A lysine sits on a loop at the edge of a strand, offering both a positive charge and a long hydrocarbon stem to anything that approaches. It belongs to our target, a cupin domain-containing protein from Actinomycetes, and the binder facing it is an antibody Fv.

Target sequence: MDSISLTQLADEQLAAARSSNSGRAAHTVHGGHDHPLRQTVIALAKGHELSEHHTPGETTLQVLRGHVRLATADDAWEGKTGDLLVVPRDRHGLQAIDDSVVMLTVLADS

Starting design: VH: QVQLVQSGAEVKKPGASVKVSCKAFGYTNIYDFTHWVRQAPGQGLEWVGWIRPSDGDTNYAQKFQGRVTMTRDTSISTAYMELSRLRSDDTAVYYCARLDPETLVLAIWGQGTMVTVSS VL: DIQMTQSPSSVSASVGDRVTIACRASESVDFELNWYQQRPGKAPQLLIYAADRLYSGVPSRFSGSGSGTDFTLTINSLQPEDFATYYCQQSYAYPPTFGGGTKLEIK

Predicted starting complex, target first:
């Protein structure tokens, strides 16, 4: 059995994001070539954005820390620590309103 | 539809200060950042910084640190950029801009404010 | 800061021509590369975002490609309204930075 503290990982990733000009850091918790289930922790410093082309499958976003906005062509969602969103398949972007850490979980299409 | 309308052109002498305003219409989200970008005549674009209206937090490009101050008045949906100790190479059009919420890229621009610094 | 280098600095072309403009980043910006058109006396207008995505209302004769450090804007079948200056801009890191511009002139 392998385990990871998401609390400790969130601390580490946010510190890395703050020390980077890109304002971002990511760590793959689970995934890779052989795994349709993929989980990535992403830290994003205040005022930074991520653009996504589109999701490769069924996706959820958990806000581990902070305050984010997720936007699609038709809609926008704001989330804070403890919130979870079932992400639309539409193309979306993510903005950090405050220093934030999220976890994306993707079940990749077969 | 968000529109950004800026204050009019300014002519200043070296050493003076200028304050440019940017009023937002049709948009009220106080968490959205207002960016400032300038363009010297015949030159490219240069990011100056941003201000977040909700709490007045700012981020300035290092080149402008110590000379630029960004403020806002949320009651009238207006952001301000003040540049002090003006030099002739501060002559430029100053734009305010915001992210388009669907693309999260700077796509909503004010009309620009020409600031001319001359003796 | 991430330096953005555009080439050429200017190009002369005729209506109906195909034009390609290059943009190179000093370090990887992944796909966070945007293209703007600027007409004289006007604010920049977004054309392409995320390297290859066409912004709403932009004609399909505009296209973008690339990732990492090397990017291209292509204009197929130039129209009279396309004679303007074009800028690339990275949105990967602060400060966001712009290329020096490419002025497209009528031949």
């Amino acid at each position: 059995m392998d385990s990871i503290s998401l609390t400790q990982l969130a601390d580490e990733q946010l510190a890395a994001a703050r020390s980077s000009n890109s304002g971002r850091a990511a760590h793959t918790v689970h995934g890779g070539h052989d795994h349709p289930l993929r989980q990535t922790v992403i830290a994003l410093a205040k005022g930074h954005e991520l653009s996504e082309h589109h999701t490769p499958g069924e996706t959820t976003l958990q806000v581990l820390r902070g305050h984010v906005r997720l936007a699609t062509a038709d809609d926008a969602w704001e989330g804070k620590t403890g919130d979870l969103l079932v992400v639309p398949r539409d193309r979306h972007g993510l903005q950090a309103i405050d220093d934030s850490v999220v976890m994306l979980t993707v079940l990749a299409d077969s | 539809q968000v529109q950004l309308v800026q204050s009019g052109a300014e002519v200043k002498k070296p050493g003076a200060s200028v304050k440019v305003s940017c009023k937002a219409f049709g948009y009220t989200n106080i968490y959205d950042f207002t960016h400032w970008v300038r363009q010297a005549p015949g030159q490219g674009l240069e990011w100056v910084g941003w201000i977040r209206p909700s709490d007045g937090d700012t981020n300035y490009a290092q080149k402008f640190q110590g000379r630029v101050t960004m403020t806002r008045d949320t009651s009238i949906s207006t952001a301000y950029m003040e540049l002090s100790r003006l030099r002739s190479d501060d002559t430029a059009v100053y734009y305010c801009a915001r992210l388009d919420p669907e693309t999260l890229v700077l796509a909503i621009w004010g009309q620009g404010t020409m600031v001319t610094v001359s003796s | 800061d991430i330096q953005m280098t555009q080439s050429p600095s200017s190009v002369s072309a005729s209506v109906g021509d195909r034009v390609t403009i290059a943009c190179r980043a000093s370090e990887s910006v992944d796909f966070e590369l945007n293209w703007y058109q600027q007409r004289p006396g006007k604010a920049p207008q977004l054309l392409i975002y995320a390297a290859d995505r066409l912004y709403s209302g932009v004609p399909s004769r505009f296209s973008g490609s690339g990732s990492g450090t090397d990017f291209t804007l292509t204009i197929n079948s130039l129209q009279p309204e396309d004679f303007a200056t074009y800028y690339c801009q990275q949105s990967y890191a602060y400060p966001p930075t712009f290329g020096g511009g490419t002025k497209l002139e009528i031949k």

All structures and outcomes here are computed rather than measured, with each mutation's effect inferred from a predicted complex. Binder residues carry H: for the heavy chain or L: for the light chain, and target residues have no prefix. Numbering runs sequentially along each chain, not by an antibody scheme. Each candidate is made from, and compared with, the best design so far, called the reference.

## Candidate 1

What happens when H:Y31E, H:D57G and L:A93N enter the starting design together?

Result: Predicted affinity falls sharply, and the reference stays. In the starting design, H:Y31 rests against the target's H67 and I97, H:D57 forms a salt bridge with the loop lysine, K46, and L:A93 touches N21. The candidate cannot be placed reliably, so its contacts are unknown. Losing an aromatic surface and a charge pair could be costly, but no single mutation can be blamed.

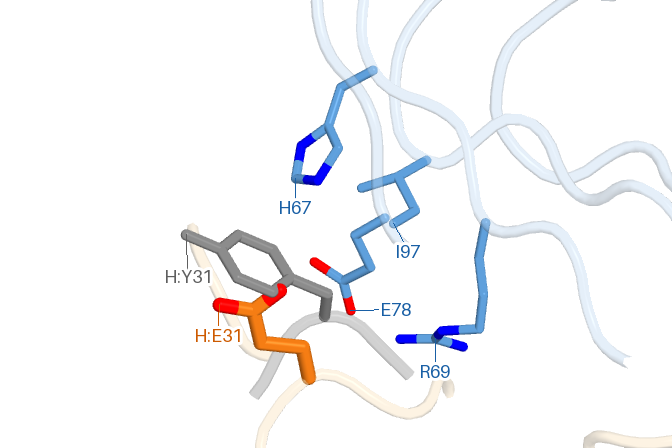
H:Y31E is laid onto the earlier design's pose, with the old side chain in gray, the new one in orange, and target H67, R69, E78 and I97 in blue. Each close-up shows one of several predicted models, with close polar atoms joined by dashes; the text goes by what most predictions agree on, which may be fewer bonds.

## Candidate 2

How does H:R52L, in CDR-H2, affect the design?

Result: Predicted affinity rises greatly, and this becomes the reference. The arginine pairs with D98 and hydrogen-bonds to the backbone of I97, but it also holds a positive charge near K46. Leucine only grazes K46 and I97. Meanwhile H:D55 gains a salt bridge to K46, H:D57 settles against that lysine, and H:F33 reaches Q95, although some light-chain contacts with R24 and S51 disappear. Relieving repulsion with a side chain that fits probably outweighs the lost bonds.

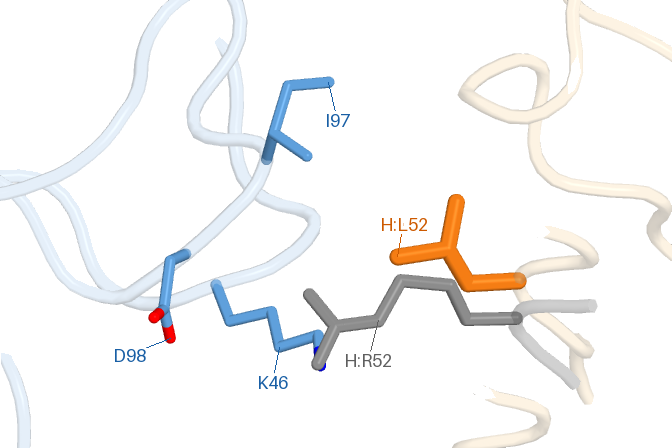
H:R52L is shown beside target K46, I97 and D98.

## Candidate 3

What do you expect from H:Y31Q, H:P101Y and L:Y49W?

Result: This candidate is predicted to bind more tightly, and all three mutations carry forward. H:Q31 keeps the tyrosine's contacts with H67 and I97 but not E78. In CDR-H3, H:Y101 lies against R69 and A76, where proline only skims R69 and A71. The framework residue L:W49 gives up the hydrogen bond and packing with R91, while L:Y92 regains its hold on R24. The added packing at H:101 is a plausible cause, though this candidate cannot separate the three.

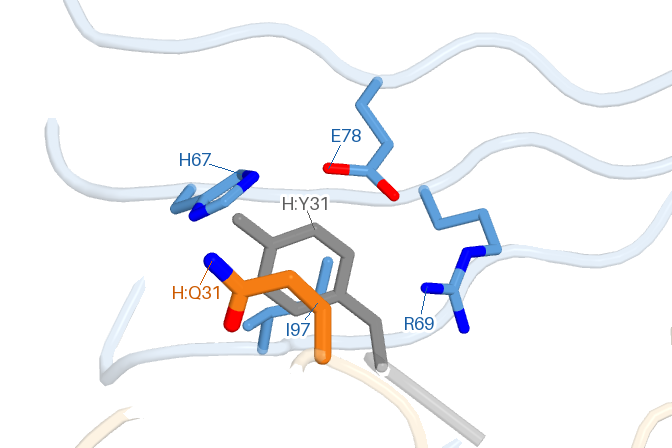
H:Y31Q appears with target H67, R69, E78 and I97.

## Candidate 4

How does the light chain respond to L:E32Q with L:Y92L?

Result: Predicted binding is reduced, so neither is kept. Neutral glutamine cannot sustain the salt bridge from L:E32 to R24. L:L92 still touches S22, but it lacks the tyrosine's packing and backbone hydrogen bond with R24. Both mutations loosen contact with the same arginine, which likely explains the decline.

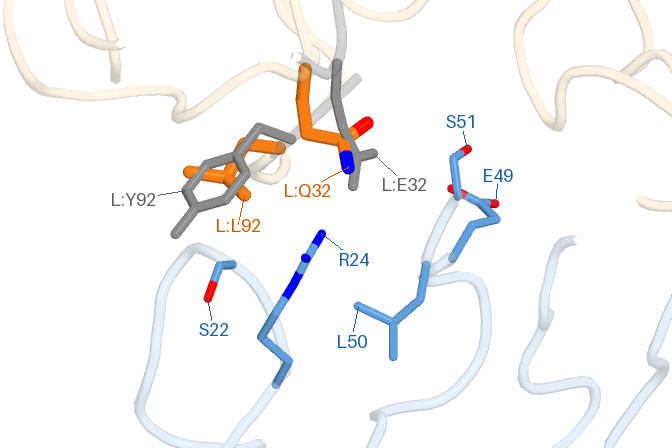
L:Y92L and L:E32Q are drawn with target S22, R24, E49, L50 and S51.

## Candidate 5

What does H:E102H do alone?

Result: Predicted binding is essentially unchanged, and the reference stands. Glutamate touches only A73. Histidine also reaches D74 and D75 and hydrogen-bonds to the backbone of T72. Taking an acid away from an acidic loop looks sensible, yet the extra contacts bring no clear gain.

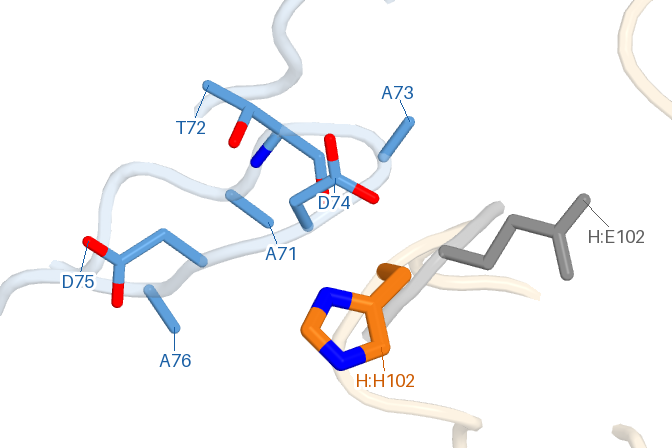
H:E102H sits beside the target stretch from A71 to A76.

## Candidate 6

And if H:E102H comes with L:W49Y?

Result: Predicted affinity holds about level, and neither mutation is retained. Histidine again spreads from A73 to D74 and D75, now bonding to the backbones of T72 and A73. L:Y49 packs against and hydrogen-bonds to E52, which tryptophan only brushes. The contacts do not explain why nothing improves.

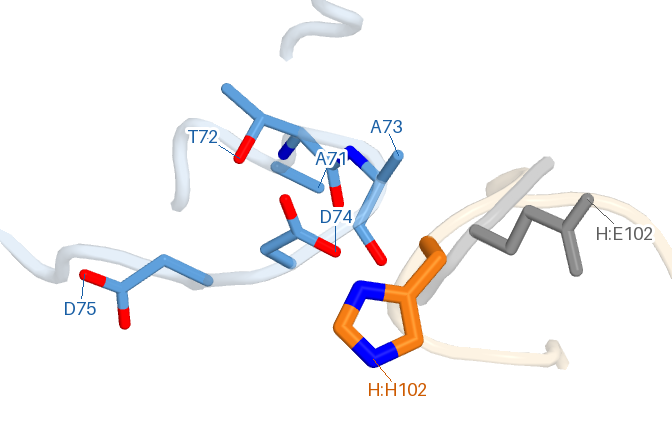
H:E102H is shown with target A71, T72, A73, D74 and D75.

## Candidate 7

What follows from H:Q31Y, a return to the starting residue?

Result: There is little change in predicted affinity, so glutamine stays. Both side chains cover H67 and I97. Tyrosine adds E78, while L:R53 loses a salt bridge to E52 and L:Y92 stops packing against R24. Either residue appears to serve here.

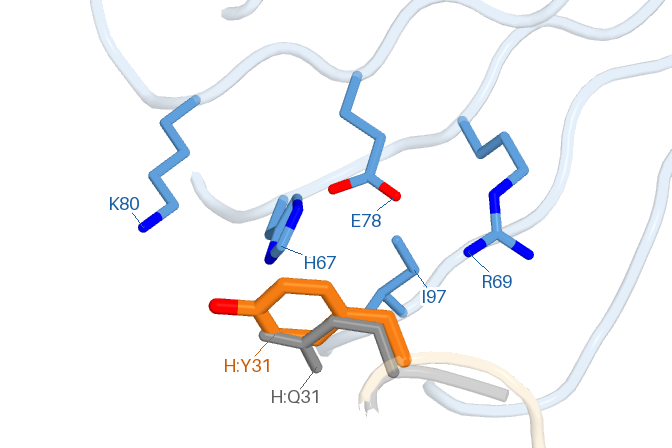
H:Q31Y is drawn among target H67, R69, E78, K80 and I97.

## Candidate 8

What about the reversion L:W49Y by itself?

Result: Predicted binding is about the same, and tryptophan remains. Where tryptophan grazes S51 and E52, tyrosine recovers its hydrogen bond and packing with R91. L:F31 gains contact with H53, but L:R53 loses its bridge to E52. Since neither reversion matters much alone, H:P101Y is the likeliest source of the gain in candidate 3.

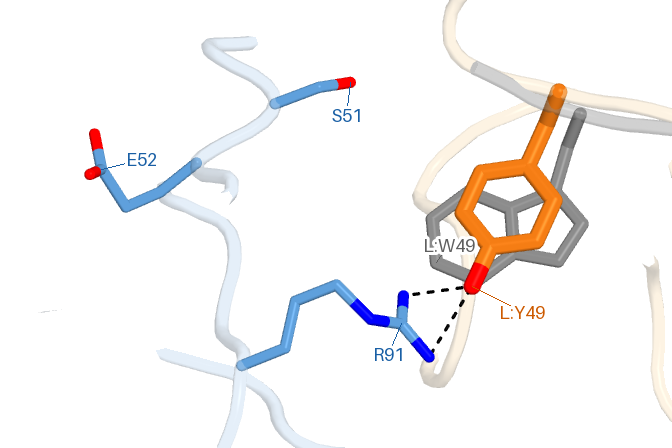
L:W49Y appears near target S51, E52 and R91.

## Candidate 9

Where do H:L99T, L:E32R and L:W49N take the design?

Result: It is predicted to bind more weakly, and the reference is retained. Threonine loses the leucine's packing against E49, and L:N49, like tryptophan, scarcely meets the target. L:R32 touches R24 and hydrogen-bonds to S51, but it replaces a salt bridge with neighbouring positive charges. That reversal is a reasonable suspect, although the lost packing may contribute.

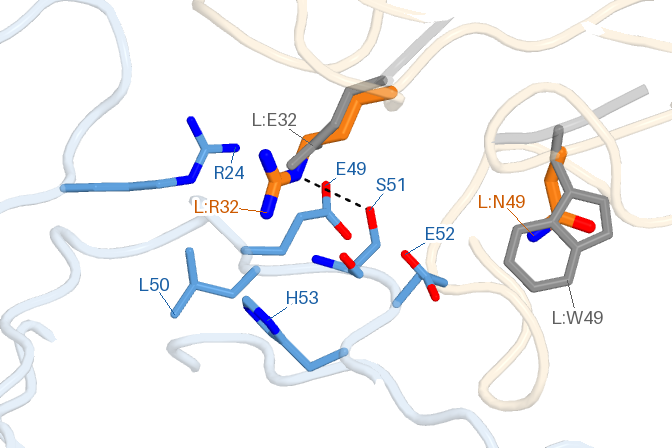
L:E32R and L:W49N are shown with target R24 and the stretch from E49 to H53.

## Candidate 10

How do H:D32N, H:T103D and L:F31Y fare together?

Result: Predicted affinity decreases steeply, and all three are dropped. H:D32 forms a salt bridge with R69, which asparagine hardly contacts. H:T103 brushes S51, whereas its replacement carries a charge with no steady target partner. L:Y31 gains packing against H53 that phenylalanine lacks in the reference. The broken bridge, the unpaired acid or both may be responsible.

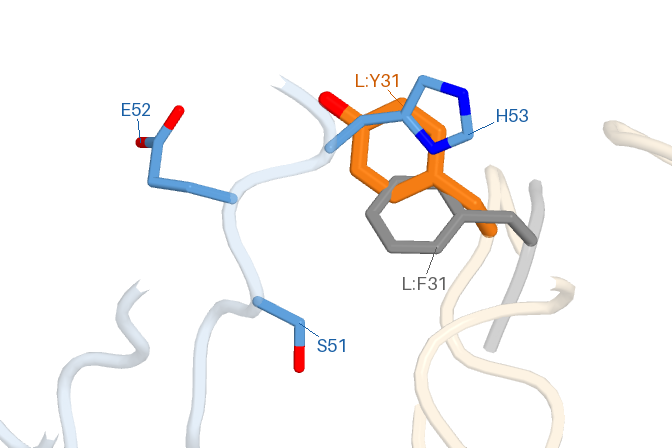
L:F31Y is drawn beside target S51, E52 and H53.

## Candidate 11

What is the effect of H:D32Y, L:F31T and L:Y92M?

Result: Predicted binding is greatly reduced, leaving the reference in place. No dependable pose emerges, so we can reason only from the old contacts. H:D32 pairs with R69, L:Y92 engages S22 and R24, and L:F31 has no stable contact. Disturbing the partners of both target arginines is a plausible explanation.

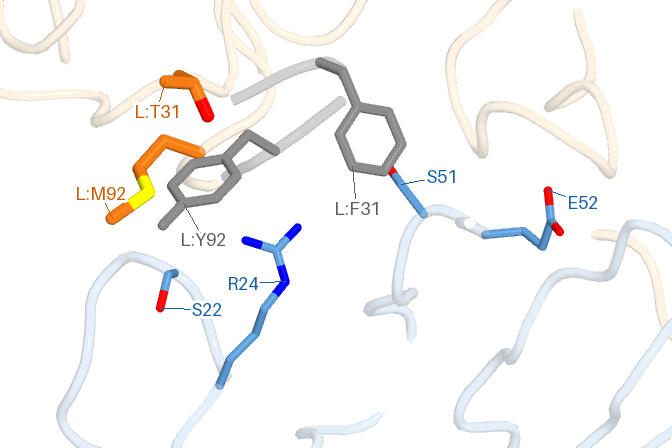
L:Y92M and L:F31T appear with target S22, R24, S51 and E52.

## Candidate 12

What happens with H:L52I, which exchanges leucine for its isomer?

Result: Predicted affinity falls a long way, and leucine stays. Leucine's light contact with K46 and I97 does not explain so large an effect, and the isoleucine variant has no trustworthy pose. Perhaps branching next to the backbone suits this loop poorly. Being uncharged and hydrophobic is apparently not enough here.

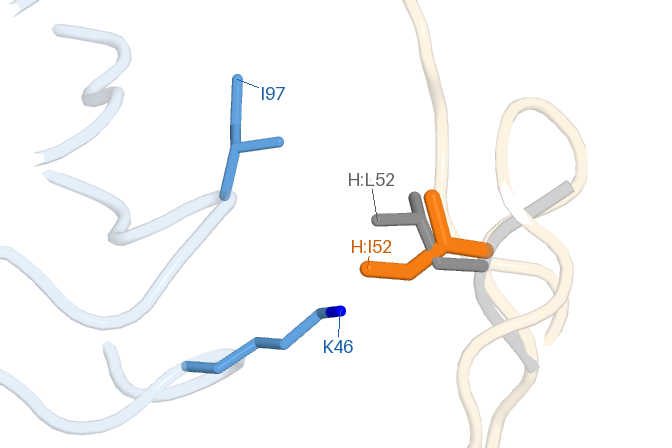
H:L52I is shown next to target K46 and I97.

## Candidate 13

What do you expect when H:E102H is paired with L:P96R?

Result: Predicted affinity increases, and both mutations join the reference. Histidine again extends the glutamate's contact with A73 along the stretch from T72 to D75. In CDR-L3, proline has no steady target contact, whereas L:R96 forms a salt bridge with E49. Because H:E102H alone changes little, the comparison points to the arginine and probably its new charge pair. Whether it needs the histidine is untested.

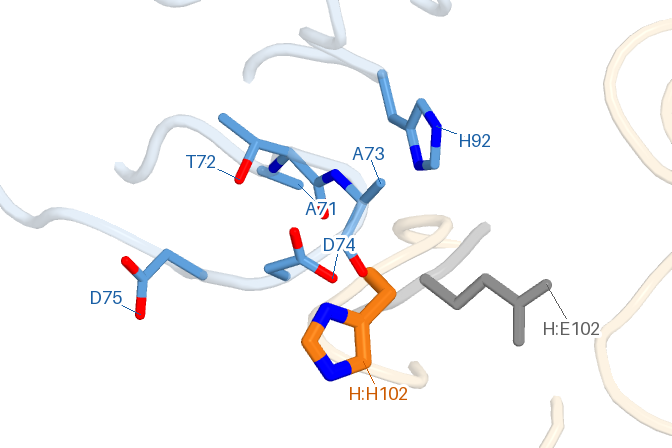
H:E102H is drawn with target A71 through D75 and H92.

## Candidate 14

How does L:W49Y behave in this new setting?

Result: Predicted binding is effectively unchanged, so the reference keeps tryptophan. Neither ring holds a steady contact with the target here. Elsewhere, H:N29 loses its hydrogen bond to E78 and H:F33 its contact with Q95, at no evident cost.

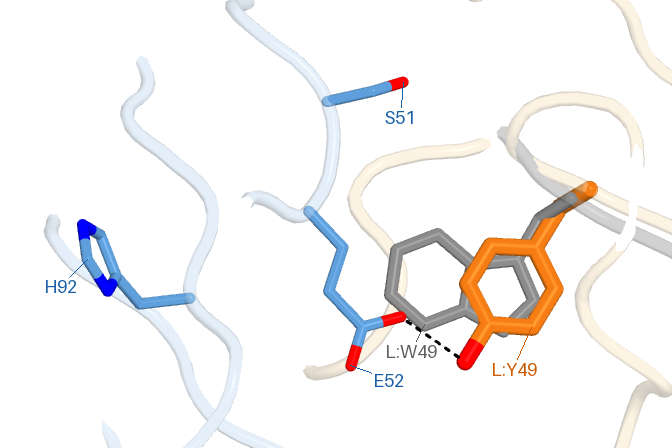
L:W49Y appears with target S51, E52 and H92.

## Candidate 15

What comes of H:F33V, L:W49N and L:R96N?

Result: The candidate is predicted to bind far more weakly and is set aside. In the reference, H:F33 lies against K46, G47, Q95 and I97, L:R96 pairs with E49, and L:W49 has no stable partner. The new pose is too uncertain to read. Shrinking the phenylalanine and removing the charge could both hurt, but their shares are unknown.

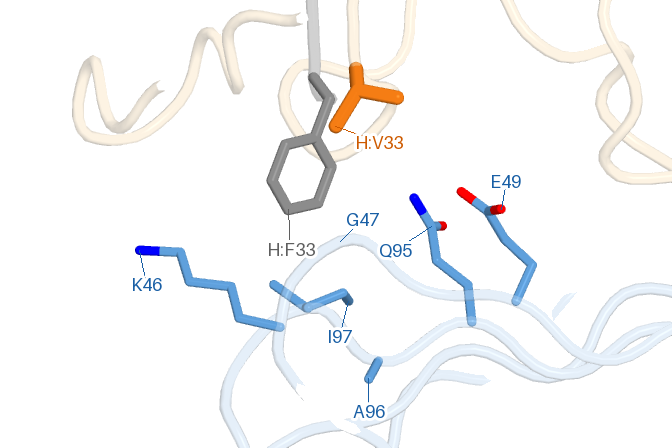
H:F33V is shown among target K46, G47, E49, Q95, A96 and I97.

## What does this target want?

The best design overall is candidate 13, predicted to bind far more tightly than the start. It carries H:Y31Q, H:R52L, H:P101Y, H:E102H, L:Y49W and L:P96R.

Final design: VH: QVQLVQSGAEVKKPGASVKVSCKAFGYTNIQDFTHWVRQAPGQGLEWVGWILPSDGDTNYAQKFQGRVTMTRDTSISTAYMELSRLRSDDTAVYYCARLDYHTLVLAIWGQGTMVTVSS VL: DIQMTQSPSSVSASVGDRVTIACRASESVDFELNWYQQRPGKAPQLLIWAADRLYSGVPSRFSGSGSGTDFTLTINSLQPEDFATYYCQQSYAYPRTFGGGTKLEIK

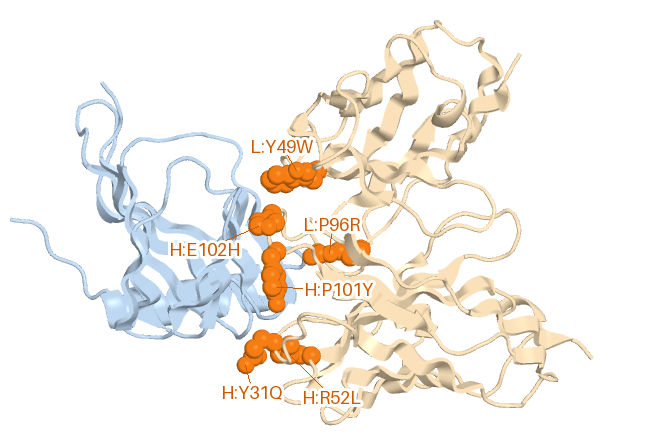
The final complex has the target in pale blue and the binder in pale orange, with side chains that differ from the start as orange spheres.

The predictions favor complementary charges: acids at H:55 and H:57 for K46, at H:32 for R69 and at L:32 for R24, with arginine at L:96 for E49. At H:52, beside K46, they strongly prefer leucine to arginine or isoleucine.

Around these pairs, the modelled interface rests on aromatic packing from H:F33, H:W50, H:Y101, L:Y92 and L:Y94, with H:L99 and H:L104 against E49. Most of these positions, charged ones included, change only in groups or not at all, so their individual weight is uncertain. There is room for glutamine or tyrosine at H:31, glutamate or histidine at H:102, and tryptophan or tyrosine at L:49.

The predictions argue against placing positive charge beside K46 or R24, stripping the target's basic residues of their acidic partners, and assuming that more contacts alone make a better design.